The target is the phosphonate metabolism protein PhnH from an unclassified Synechococcus. The site addressed here consists mainly of strands and adjoining loops, including the C-terminal end of the sequence shown.

Target sequence: MSKAYGPTPGLAEKQSQQVFRALVRALSYPGRLESFPARSLRQAFRLIGLTLVDGNVGVWAPSWLLSDLRGQDPRPVALEAADFVFAEQLESLPAGPDSLLALKRGTHLEPEAGATLILGAPLGRGSPVLLRGPGIAGEIQLAVGLPSLFWQLRSQILAYPLGVDILLTDGPQVVGLPRSVEVGGWAMS

Starting binder, a 119-residue nanobody: QVQLQESGGGLVQAGGSLRLSCAASGFTVSSYIMGWYRQAPGKEREFVAWISSGGTTAYADSVKGRFTISRDNAKNTVYLQMNSLKPEDTAVYYCARLPSFKPGDKAYWGQGTQVTVSS

All structures and binding effects described here are inferred by computation, and none is an experimental observation. Residues are numbered sequentially along each chain, not by an antibody scheme. Substitutions are always in the binder, and each mutant is compared with the reference, the best design up to that point.

The first mutant carries A107→S in CDR3, and its predicted binding is much stronger. The alanine only grazes target A187, whereas the serine rests against target M188 and hydrogen-bonds to its backbone. A small hydroxyl probably suits this spot because it can pair with exposed main chain while adding little bulk. Some contacts elsewhere lapse, including that of binder R45 with target S189. This mutant becomes the reference.

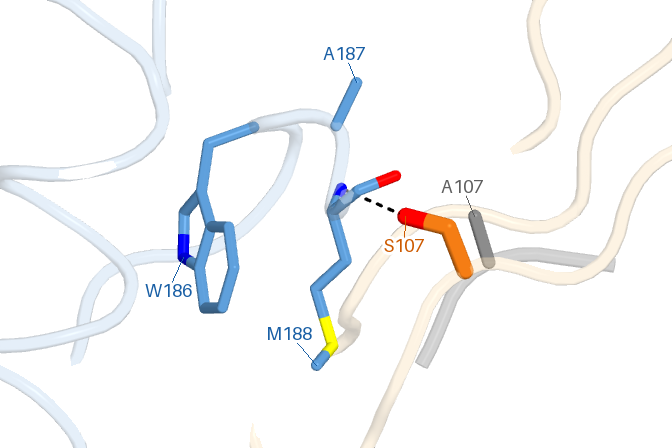
A107→S beside target W186, A187 and M188, with the old side chain in gray, the new one in orange and target residues in blue. Here and below, any dashes link polar atoms that lie close in one sampled model; the discussion ignores those that don't recur across predictions.

Combining I33→S in CDR1 with L98→V and P99→D in CDR3 makes predicted binding much weaker. In the reference, these residues cover target L130 and G184 to A187, and binder P99 forms a main-chain hydrogen bond with target G185. The mutant cannot be placed reliably on the target. Loss of nonpolar surface is a plausible cause, and the substitutions are discarded.

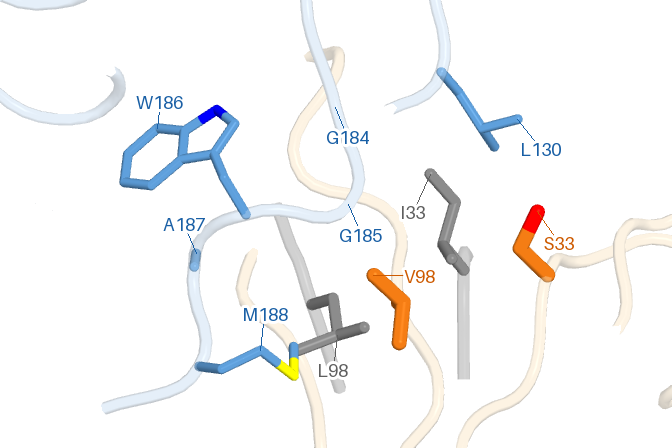
L98→V and I33→S with target L130 and G184 to M188.

Predicted binding is also much weaker with T57→Y and A58→Y in CDR2 plus S107→L, so the reference stands. Binder T57 bonds through its backbone to target Q141, and binder A58 lies against target P128. No dependable model of the complex emerges. The tyrosines may crowd this surface, and leucine lacks the hydroxyl that serine offers to target M188.

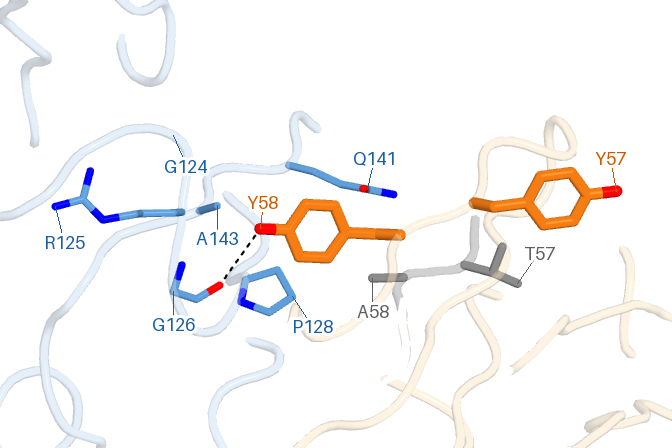
A58→Y and T57→Y near target G126, P128 and Q141.

The mutant with I33→L, W50→I and L98→N is predicted to bind much more weakly and is set aside. In CDR2 of the reference, W50 spreads over target P128, V129, L130 and Q141 and hydrogen-bonds to the P128 backbone. Isoleucine has neither that breadth nor a side-chain donor, and asparagine makes a nonpolar contact position polar. Either could matter, but the mutant's binding mode is unresolved.

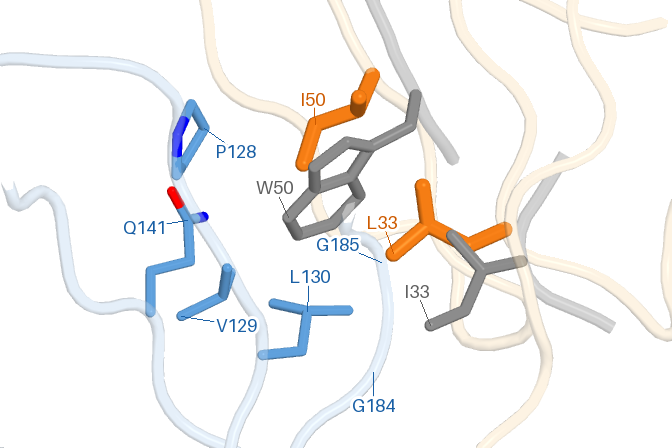
W50→I and I33→L with target P128 to L130, Q141, G184 and G185.

On its own, L98→V gives much weaker predicted binding. Leucine reaches both G185 and A187 of the target, while the shorter valine retains only G185. Binder S107 also loses its bond to the target M188 backbone, and binder F47 leaves target S127. The length of leucine may therefore help hold the target's terminal segment in place, and leucine is kept.

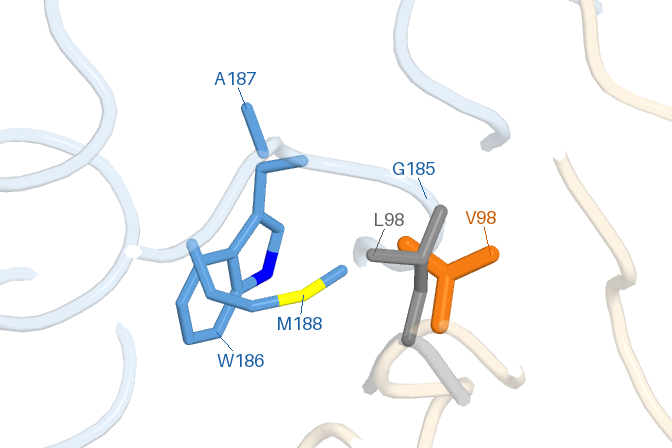
L98→V alongside target G185 to M188.

Together, W50→P, S52→E and F101→M leave predicted binding much weaker, and none is adopted. The reference's F101, in CDR3, lies across target L130 to R132 and E182 to G184, while its S52 only brushes target L130 and E139. With no trustworthy placement for the mutant, the causes are conjectural: aromatic surface is removed, proline may distort the binder strand, and glutamate may be repelled by target E139.

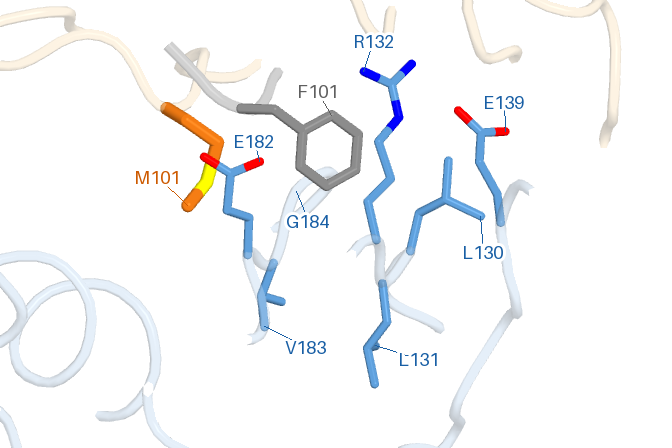
F101→M, laid onto the reference pose, among target L130 to R132, E139 and E182 to G184.

Much weaker predicted binding likewise follows S52→M, F101→H and K106→I, leaving the reference unchanged. Binder K106 has no persistent target contact to lose, and the mutant's position on the target is uncertain. Histidine keeps a ring at position 101 but is more polar than phenylalanine, which may suit the surface around target L130 poorly. Its effect cannot be separated from those of the other substitutions.

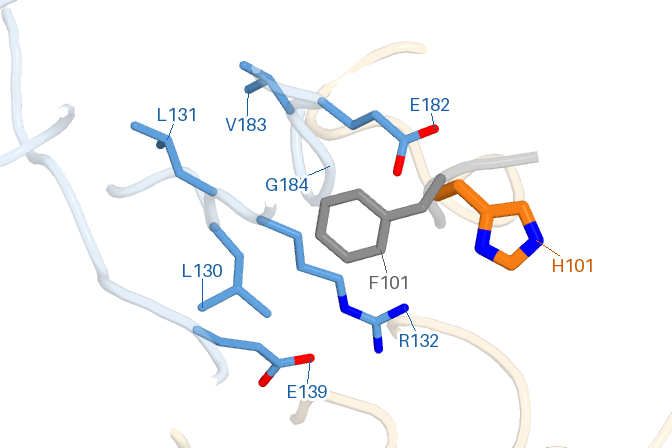
F101→H, superimposed on the reference pose, with target L130 to R132 and E182 to G184.

With G54→R in CDR2 and K102→P and P103→Y in CDR3, predicted binding is stronger. Where glycine makes no lasting contact, arginine lies along target R132 and E139 and hydrogen-bonds to the backbone of target G138. These interactions may offset the proximity of its positive charge to that of R132. Binder T56 also regains a hydrogen bond to target E139. Positions 102 and 103 engage the target steadily neither before nor after, so any contribution from them may come through loop shape. All three substitutions enter the reference.

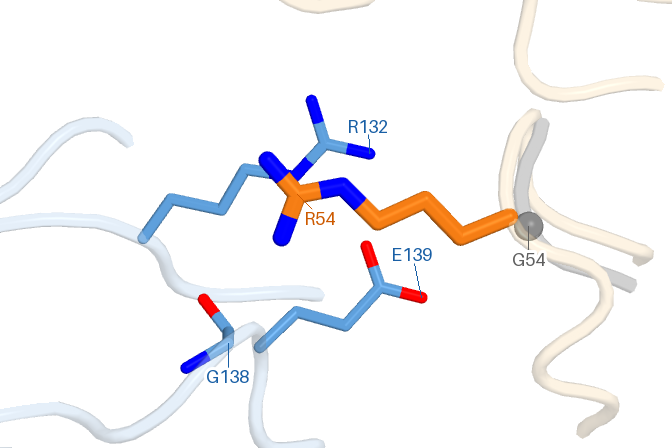
G54→R next to target R132, G138 and E139.

The CDR2 mutant W50→V, S52→I and R54→Q has much weaker predicted binding and is not retained. It removes the broad ring over target P128 to L130, the serine hydroxyl now bonded to target E139, and the arginine beside it. These losses could loosen the whole loop's hold, although no reliable bound structure is available to show this.

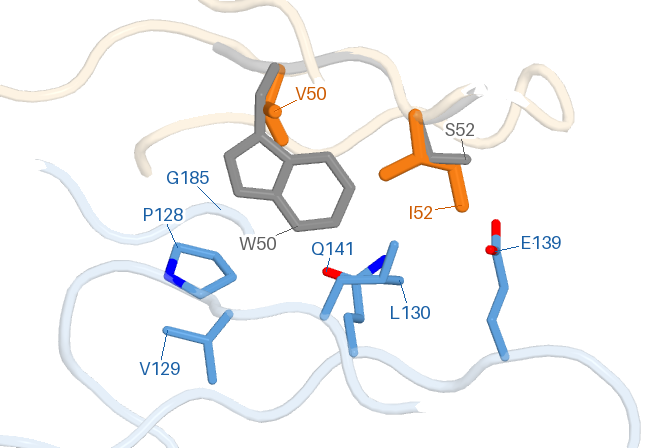
W50→V and S52→I, placed on the reference pose, with target P128 to L130, E139 and Q141.

For T56→I, L98→S and P99→Y, predicted binding is again much weaker, and the reference is kept. Isoleucine cannot reproduce the threonine's hydrogen bond to target E139, and serine is probably too short to span target G185 and A187. Replacing proline may also relax the backbone that pairs with G185. The mutant adopts no well-defined binding mode.

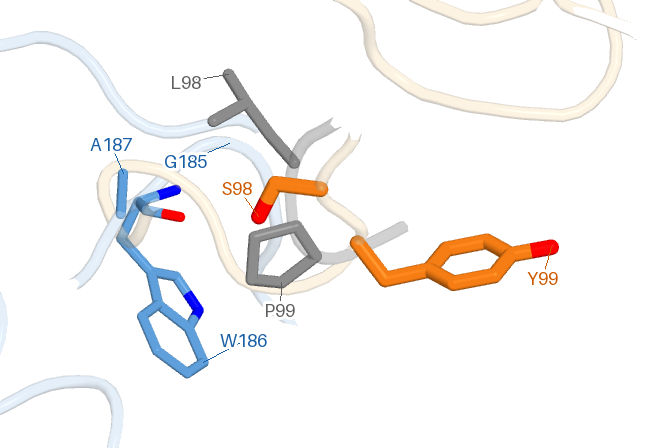
P99→Y and L98→S, overlaid on the reference pose, beside target G185, W186 and A187.

Introducing W50→M, S100→D and G104→S makes predicted binding stronger. Methionine gives up the tryptophan's hydrogen bond and its contact with target Q141, but still covers target P128 to L130 and now reaches G185. A flexible nonpolar chain thus appears sufficient here. In CDR3, D100 only skims target V183 and G184, and S104 has no stable contact.

Binder F101 meanwhile gains contacts with target S155 and L158 and a main-chain hydrogen bond with target V183, while binder S53 and R54 lose their bonds to target R132 and G138, respectively. The gain cannot be assigned to one substitution, and all three are carried forward.

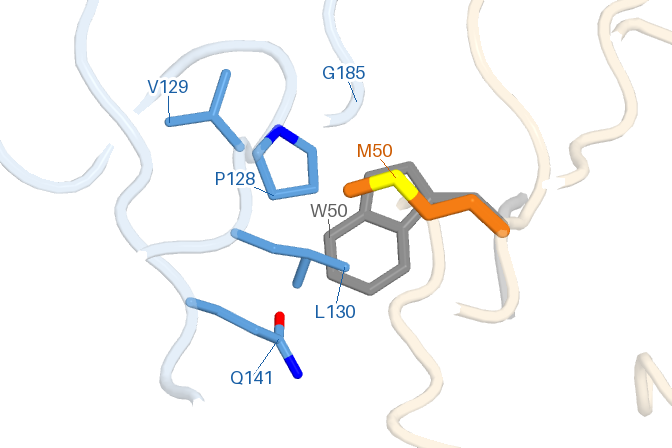
W50→M with target P128 to L130, Q141 and G185.

Against this new reference, I33→S, P99→Y and P102→N yield much weaker predicted binding. Serine scarcely reaches target L130 and G185, which isoleucine covers, and asparagine loses the contact that binder P102 now makes with target E182. Tyrosine preserves the main-chain bond to target G185, adds one to W186 and extends to M188, but binder Y37 and L98 both lose target A187. The added contacts apparently fail to compensate, and the mutant is dropped.

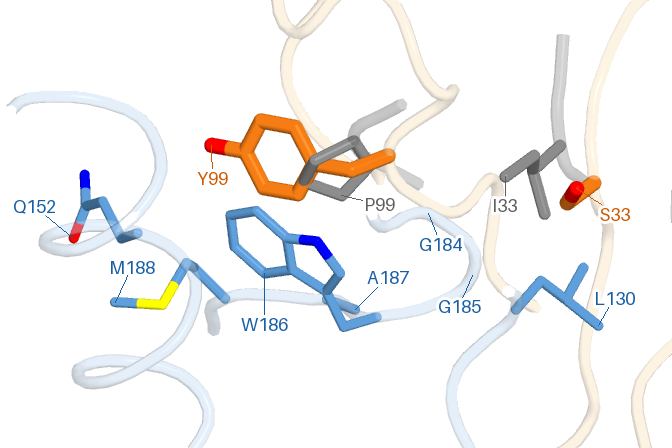
P99→Y and I33→S amid target L130, Q152 and G184 to M188.

The single reversion S107→A is predicted to make binding much weaker. The hydrogen bond and close fit with target M188 give way to a glancing contact with A187. Binder L98 also loses target A187, and binder F101 shifts from target S155 and L158 toward L130 to R132. Serine is thus favored in two sequence backgrounds, probably as an anchor for the terminal segment, and it stays.

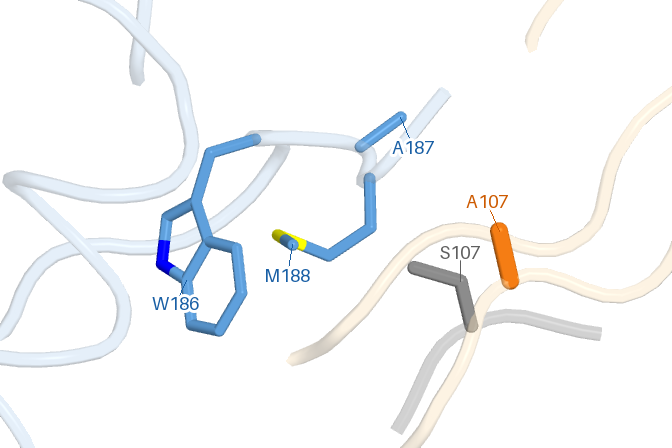
S107→A beside target W186, A187 and M188.

When S52→M, T57→Y and A58→L are combined, predicted binding is much weaker. The original residues engage target E139, Q141 and P128, but the mutant is modelled in a different pose. Its methionine meets target L79 and E80, its leucine meets target L101 and A102, and its tyrosine has no consistent partner. The larger side chains may not fit the original interface, and they are not kept.

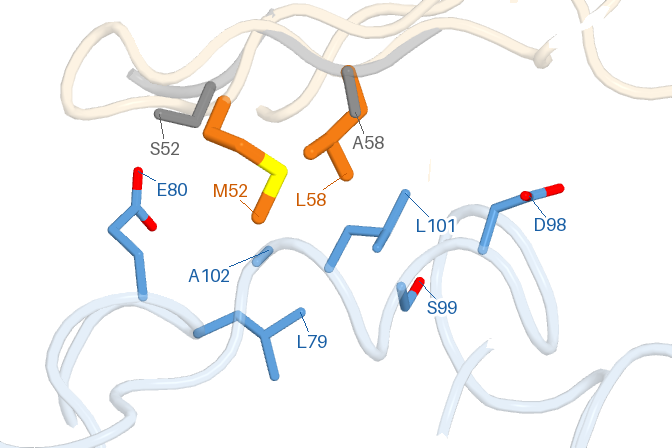
A58→L and S52→M, with the reference binder laid onto the new pose, near target L79, E80, L101 and A102.

The substitutions R54→K, D100→E and S107→R produce much weaker predicted binding, so the reference holds. The first two preserve charge, near target E139 and V183 respectively, whereas the third puts a long cation where serine fits against target M188. That change is the likeliest cause given the other results at position 107, but it is not isolated, and the mutant's bound geometry is undetermined.

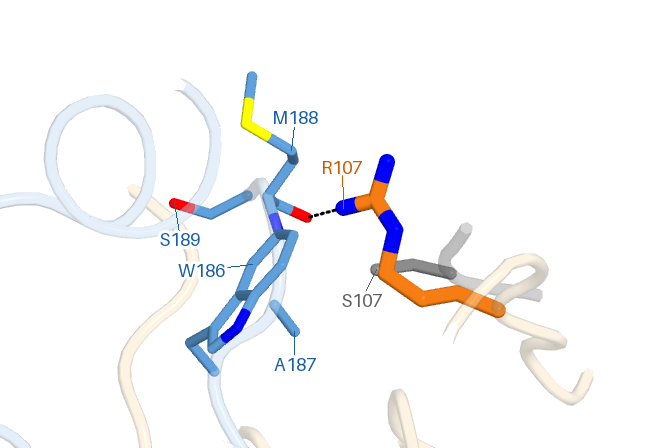
S107→R with target W186 to S189.

The best design overall carries W50→M, G54→R, S100→D, K102→P, P103→Y, G104→S and A107→S. Its predicted binding is much stronger than that of the starting nanobody, and its interface is modelled with confidence.

Final sequence: QVQLQESGGGLVQAGGSLRLSCAASGFTVSSYIMGWYRQAPGKEREFVAMISSRGTTAYADSVKGRFTISRDNAKNTVYLQMNSLKPEDTAVYYCARLPDFPYSDKSYWGQGTQVTVSS

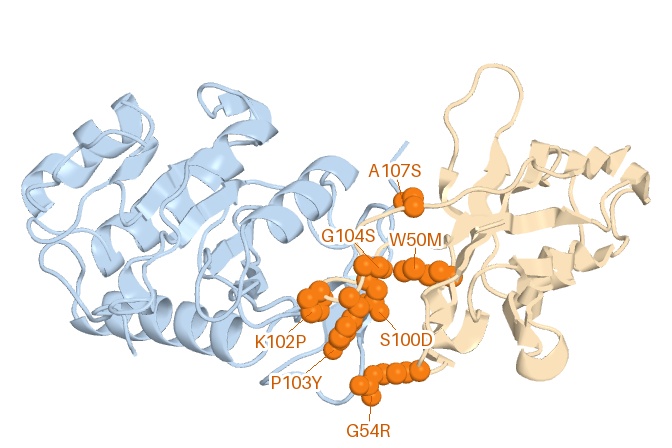
The final complex, with the target in pale blue, the binder in pale orange and side chains that differ from the start as orange spheres.

The predictions favor a binder whose CDR3 follows the target's terminal segment from V183 to M188 and hydrogen-bonds to its backbone. The clearest preferences, each supported by single substitutions, are serine over alanine at binder position 107 and leucine over valine at 98. Binder P99 and F101 supply main-chain pairing and nonpolar rings, and binder Y103 bonds to target E182 in the final model.

Evidence elsewhere comes from combined substitutions and is less certain. It favors nonpolar cover of target L130, with isoleucine at binder position 33 and methionine or tryptophan at 50. Around target E139, it favors small hydroxyl residues at binder positions 52 and 56 and accommodates arginine at 54. The changes to avoid are shortening binder position 98, removing the hydroxyl at 107, making 33 small and polar, replacing the phenylalanine at 101, and adding bulk at 52, 57 and 58.